# Reading substitutions in a minibinder against a bdelloid EF-hand protein

A phenylalanine on a helix near the target's N-terminus gave this site a hydrophobic landmark among many charged side chains. The target was an EF-hand domain-containing protein from Bdelloidea, and the binder was a 63-residue minibinder that faced it with two helices. All structures and binding changes here were computed, not measured in the lab.

Target sequence: MTTAASEFWNEKMKRLFHLYDIDRDGTITPVDFEILADKLSSLVGQGDKKRREDYATARKLLCQEIMRADANQDGKVTLEEWLQFHRRIAEELRKPGTHPELLEQLTRRVNTTFNMLDLNHDGHIARDEWVKTCEFFGVDKDTADKSFTLIAQGDKLEEKKAKTLFYDYIKIDDPNHISNCCVCFL

Starting binder, the first running best: SELARLKKQHQRRQDRLMAQYNKALIDKKQSSDPRVRARNERKMSRARAQMQQAEKDFEAAIQ

Backbone model:
């Protein structure tokens, strides 16, 4: 039974899976979030104890929300579990009230993702912070820079706008939508 | 295993095609020139068609 989820939308969710499956063994595990947080914290260039504690907290929160996709609770999220999890989230975003607890869960994930991207914790994402993060995930500098120009006004991507784009990335099944220009992780 | 290898190869191909699509989308949205926009729309359509074909090829390979 084919539903409204398009092949392009499925490929977006598969790409997100691959960003977390760092050792490329076909599953996401809690250790992947330790690696992600360590690498992202290195972008600020400091061994700052406070910053390390902030990223350790973000890692734990992100891991908690992502590992909800682990349907059989064996400590591993497969691609199939990942896709089913995101289909239910998208259903809630498109038709509120279908899975109301998933919206609360996604909101915590979105908040955590924004806090990890806001490298200097000033409440918005600067162009250089965006480009550094995108490059870490394998997006070339020119594409990352152009992406920022499209999604931000001026030299800052404000928190509300960033979070709206993150929700839309999962919600919107339109390959031409501006949220698809968010080429970073979510 | 052979299935694991095929899955990794397929996912790398899809990732490359998605990156091509995203780049073309960004280049299109940054230009007001109708010729640039049309060129990138064609790139987007081609990348989507290639993703669909790659999915069919993968399904055939793992049958």
């Amino acid at each position: 039974m084919t539903t409204a989820a398009s092949e392009f939308w499925n490929e977006k969710m598969k790409r997100l899976f691959h960003l977390y499956d760092i050792d490329r063994d076909g599953t996401i595990t809690p250790v992947d979030f330790e690696i992600l947080a360590d690498k992202l914290s290195s972008l600020v260039g400091q061994g700052d104890k406070k910053r390390r504690e902030d990223y350790a907290t973000a890692r734990k929160l992100l891991c908690q929300e992502i590992m909800r996709a682990d349907a059989n609770q064996d400590g591993k999220v497969t691609l199939e579990e990942w896709l089913q999890f995101h289909r239910r989230i998208a259903e809630e975003l498109r038709k509120p009230g279908t899975h109301p607890e998933l919206l609360e869960q996604l909101t915590r994930r979105v908040n955590t993702t924004f806090n990890m991207l806001d490298l200097n914790h000033d409440g918005h994402i600067a162009r250089d912070e965006w480009v550094k993060t995108c490059e870490f995930f394998g997006v070339d500098k020119d594409t990352a820079d152009k992406s920022f120009t499209l999604i931000a006004q001026g030299d800052k991507l404000e928190e509300k706008k960033a979070k709206t784009l993150f929700y839309d990335y999962i919600k919107i099944d339109d390959p031409n939508h501006i949220s698809n220009c968010c080429v970073c992780f979510l | 295993s052979e299935l694991a290898r095929l899955k990794k190869q397929h996912q790398r191909r899809q990732d490359r095609l998605m990156a091509q699509y995203n780049k073309a989308l960004i280049d299109k949205k940054q230009s007001s020139d109708p010729r640039v926009r049309a060129r990138n729309e064609r790139k987007m359509s081609r990348a989507r068609a290639q993703m669909q074909q790659a999915e069919k090829d993968f399904e055939a390979a793992i049958q």

## K23G/L25V

When K23G/L25V was introduced into the binder, the predicted complex was far weaker. Binder L25 had rested against target N176, N180 and C181, while binder K23 sat near the like-charged target K146. The mutant could not be placed reliably, though glycine and valine both favor helices less and may have destabilized the first helix.

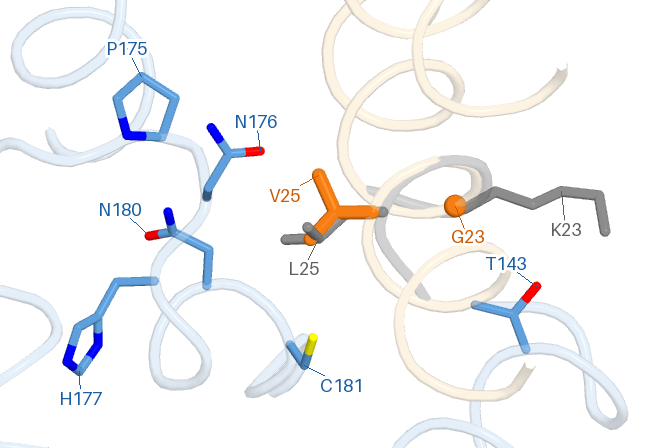
L25V and K23G laid onto the earlier pose, with old side chains gray, new ones orange and target residues, including T143, N176 and C181, blue. Dashes in these pictures mark polar contacts in a single prediction; the text counts only contacts that most of the models share.

## K8Q/Y21K

The modelled interaction between the target and the K8Q/Y21K mutant was essentially unaffected, so the start remained the running best. Binder Q8 touched target R24 as the lysine had. Binder K21 still met target F8 but lost the tyrosine's packing and backbone hydrogen bond with target P175, suggesting that those contacts were dispensable or their loss was offset.

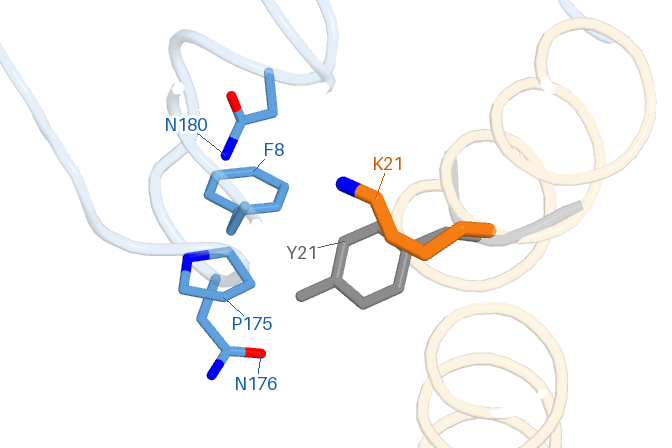
Y21K beside target F8 and P175.

## L25F/D27L

All told, the L25F/D27L mutant was predicted to bind more weakly. Leucine could not keep binder D27's salt bridge to target K146, and phenylalanine added bulk where binder L25 had met the target. Either could have hurt, but no trustworthy pose emerged.

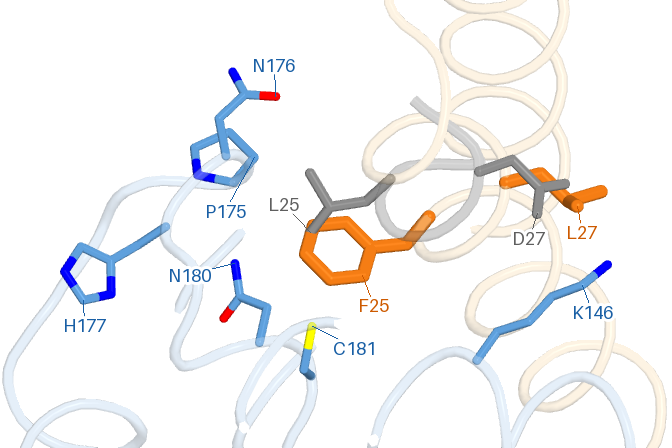
L25F and D27L near target K146, N176, N180 and C181.

## Q11E/L25Y/K29R

Against the running best, Q11E/L25Y/K29R lost on predicted binding. Besides replacing L25, it changed binder Q11, which had touched target H18, and binder K29, which had lain against target L150 and I178 and hydrogen-bonded to the N176 backbone. The mutant's placement was too uncertain to explain the loss.

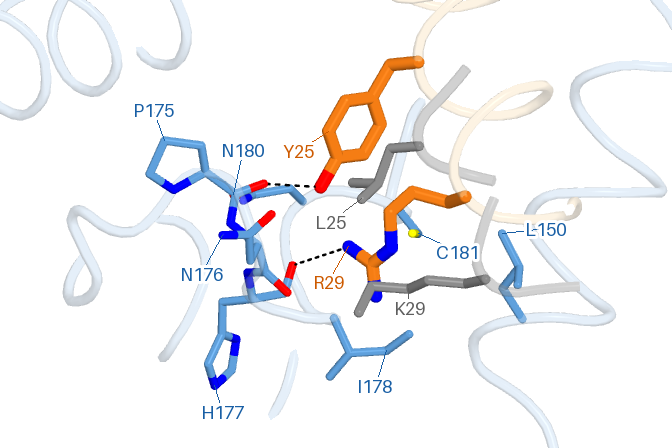
K29R and L25Y near target L150, N176, I178 and C181.

## Q11R/K23R/E55N

The binder carrying Q11R/K23R/E55N far outperformed the running best in predicted binding and took its place. Binder R11 kept the contact with target H18 and added a salt bridge to target D21, despite the nearby positive charge of target R24. Binder R23 traded the lysine's proximity to target K146 for a salt bridge to target D140 and a hydrogen bond to target T143.

On the second helix, binder N55 gave up a salt bridge to target K14 but hydrogen-bonded to target E11, whose charge the old glutamate had shared. Better charge matching probably helped, though no substitution was tested alone.

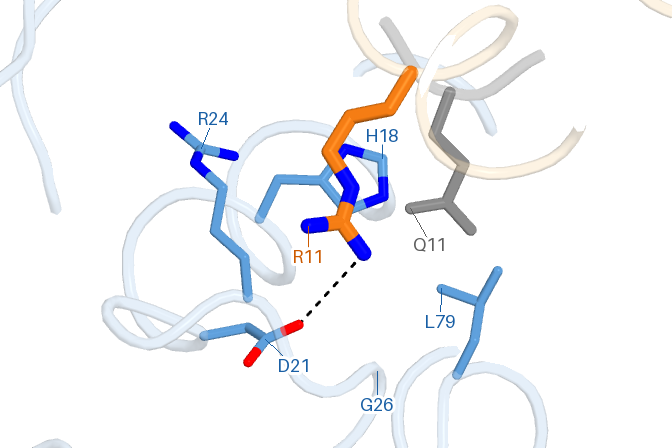
Q11R among target H18, D21 and R24.

## R23I/L25R

The predicted effect of R23I/L25R on binding, judged against the new running best, was a large reduction. Isoleucine could not reproduce binder R23's polar bonds to target D140 and T143, and arginine put a charge where binder L25 had nestled against target C181. Without a dependable pose, both explanations remained guesses.

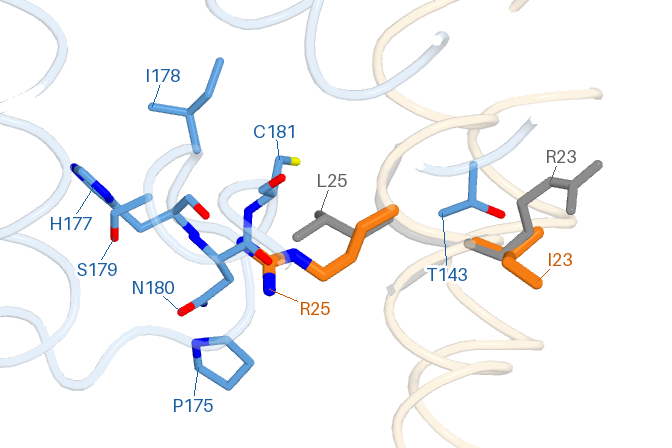
L25R and R23I laid onto the earlier pose, near target T143, N180 and C181.

## Y21H/R23K

With Y21H/R23K introduced, the modelled complex was tighter, and this mutant became the running best. Binder H21 packed against target F8 and P175 without the tyrosine's backbone hydrogen bond. Binder K23, the starting residue again, only grazed target T143 and lacked the bridge to target D140. Binder N22 also lost target V183, and binder L25 lost target N180. These losses did not explain the gain, but they suggested that the D140 bridge was not essential.

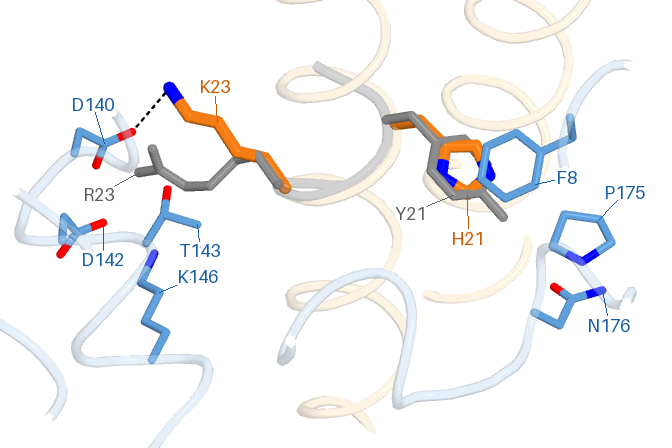
Y21H and R23K with target F8, P175, D140 and T143.

## H21M/E41Y

The computed interaction between the target and the H21M/E41Y mutant suffered. Binder M21 met target F8 and P175 as histidine had, and binder position 41 only brushed target N176 either way. However, binder R48 and M51 both came away from target F8, so looser packing around that ring may have been the cost.

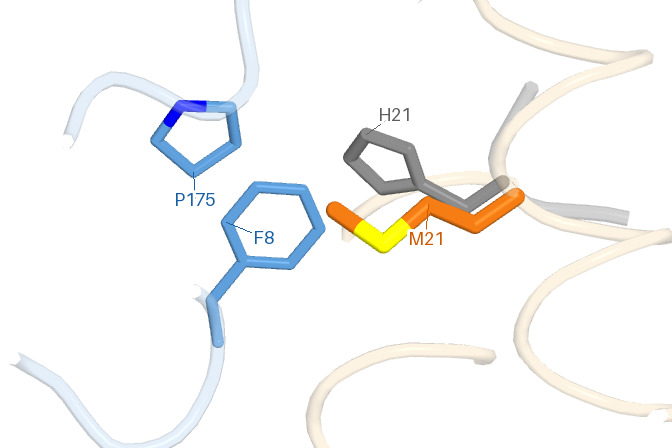
H21M beside target F8 and P175.

## R11Y/M51N

Overall, the R11Y/M51N mutant was expected to bind more weakly. Binder Y11 touched target H18 and G26 but lost the salt bridge to target D21. Binder N51 kept the methionine's contact with target E11 but not with target F8. New contacts, including a bridge from binder D15 to target R24, apparently did not compensate.

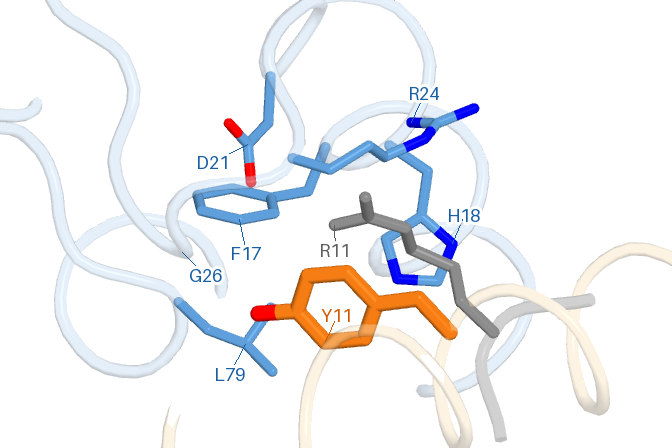
R11Y among target H18, D21, R24 and G26.

## M18R/E41K

Against the running best, M18R/E41K lost heavily on modelled binding. Binder M18 had lain against target F8, E11 and K12. Arginine instead sat against the like-charged target R15 and hydrogen-bonded to the backbone of target L186. Binder K41 made no lasting contact, and binder R11 lost its bridge to target D21. Exchanging hydrophobic packing for repulsion was a plausible cause.

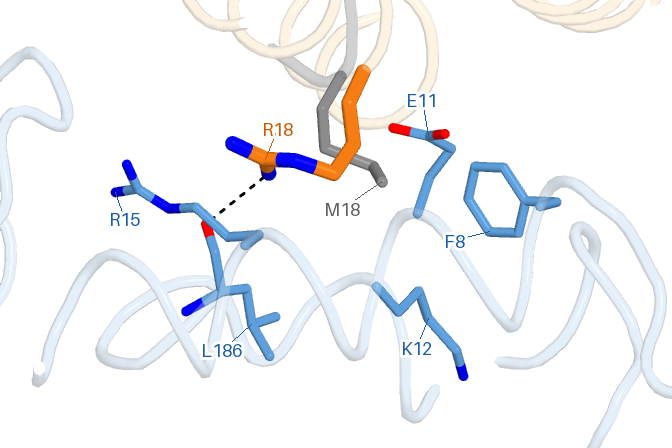
M18R among target F8, E11, R15 and L186.

## M18H/H21Y

The binder carrying M18H/H21Y fell far short of the running best in predicted binding. Histidine at binder position 18 contacted target E11 and R15 but left target F8 and K12. Binder M51 also lost target F8, and binder Q14 lost its hydrogen bond to target E11. Binder Y21 added hydrogen bonds to target P175 and N180, which seemingly could not make up for this.

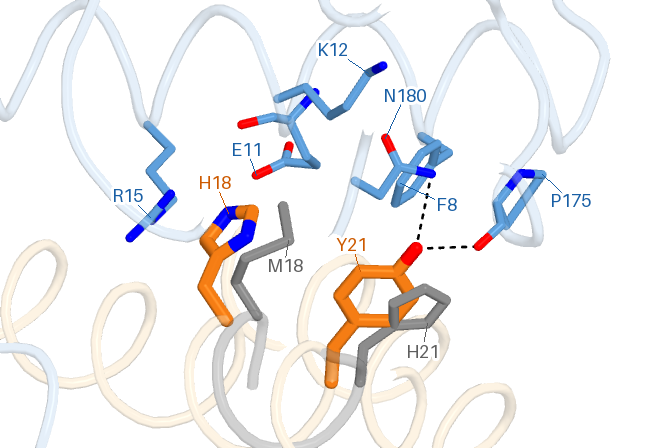
M18H and H21Y with target F8, E11, R15, P175 and N180.

## Q9E/Q14M/H21F

The computed effect of Q9E/Q14M/H21F on binding was a reduction. Binder position 9 had no stable target contact before or after, and binder F21 kept the histidine's partners, target F8 and P175. Binder M14 touched target E11 but could not replace the glutamine's hydrogen bond. That may have mattered, as may binder M51's departure from target F8.

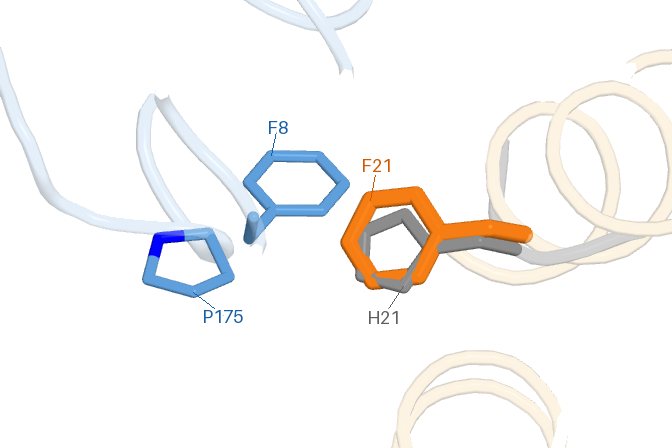
H21F beside target F8 and P175.

## L25F/K28S/M44T

When L25F/K28S/M44T was introduced, the predicted complex was weaker. Binder K28 and M44 had both reached target N176, and their shorter replacements did not. Binder F25 added target N180 to the leucine's contacts, but binder H21 lost target P175 and binder I26 lost target C181. The larger ring may have displaced its neighbors.

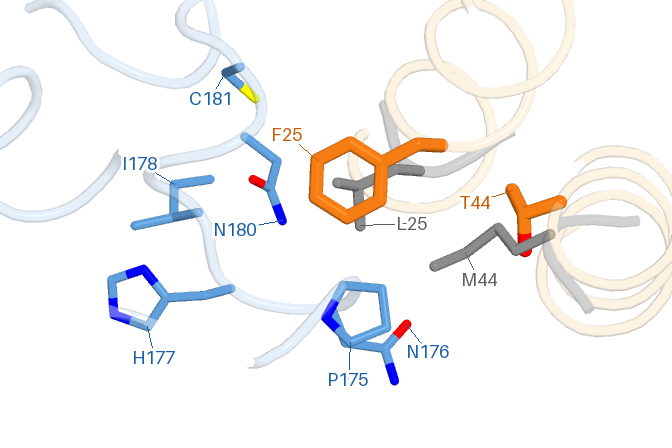
L25F and M44T near target P175, N176, N180 and C181.

## Q14H/M18L/H21Y

The modelled interaction with the Q14H/M18L/H21Y mutant suffered. Binder H14 kept a hydrogen bond to target E11 and spread onto target K14, R15 and H18, while binder Y21 regained its bond to the target P175 backbone. Binder L18 retained target F8 but exchanged target E11 and K12 for R15, and binder M44 lost target N176. Branched leucine perhaps fitted less well than flexible methionine, but the contacts gave no clear answer.

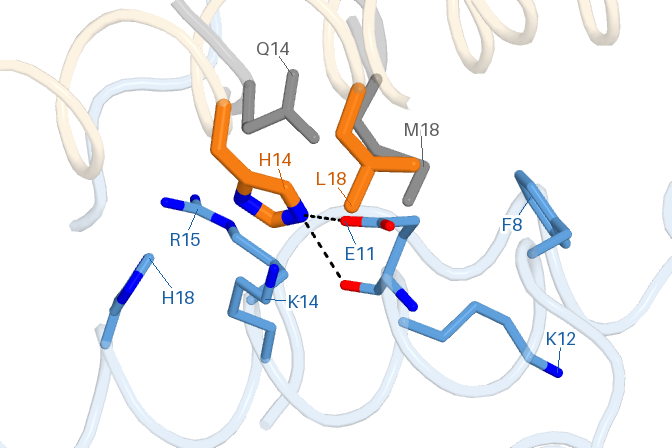
M18L and Q14H among target F8, E11, K12 and R15.

## R11H/I26F/Q30Y

All told, the R11H/I26F/Q30Y mutant was predicted to bind more weakly. Binder H11 kept target H18 but lost the bridge to target D21. Binder F26 swapped target K146 for I178, binder Y30 added target T149, and binder L25 slipped off target C181. The missing salt bridge or aromatic crowding could have been responsible.

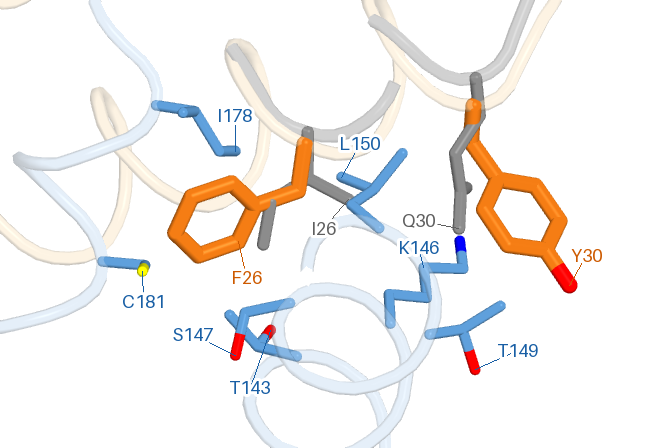
I26F and Q30Y near target K146, T149, L150 and I178.

## What the predictions favored

The best design came from the Y21H/R23K mutant. It differed from the start by Q11R/Y21H/E55N and was predicted to bind far better.

Final sequence: SELARLKKQHRRRQDRLMAQHNKALIDKKQSSDPRVRARNERKMSRARAQMQQANKDFEAAIQ

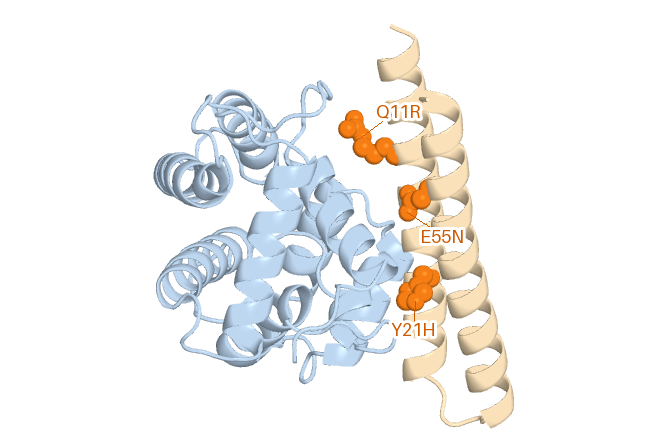
The whole final complex, with the target pale blue, the binder pale orange and the Q11R, Y21H and E55N side chains as orange spheres.

Every mutant combined substitutions, so preferences at single positions remained inferences. Around target F8, the predictions favored methionines at binder positions 18 and 51, alongside H21 and R48. Near target C181, they favored the medium-sized aliphatic binder residues L25 and I26.

Among polar contacts, they favored binder R11 reaching target D21, and neutral amides at binder positions 14 and 55 hydrogen-bonding to target E11. The best design also kept binder D27 paired with target K146, and binder K28 and K29 bonded to target N176.

The changes to avoid, by these predictions, were replacing binder L25, putting a charged or polar residue at binder position 18, giving up binder R11, and adding contacts elsewhere at the expense of packing around target F8.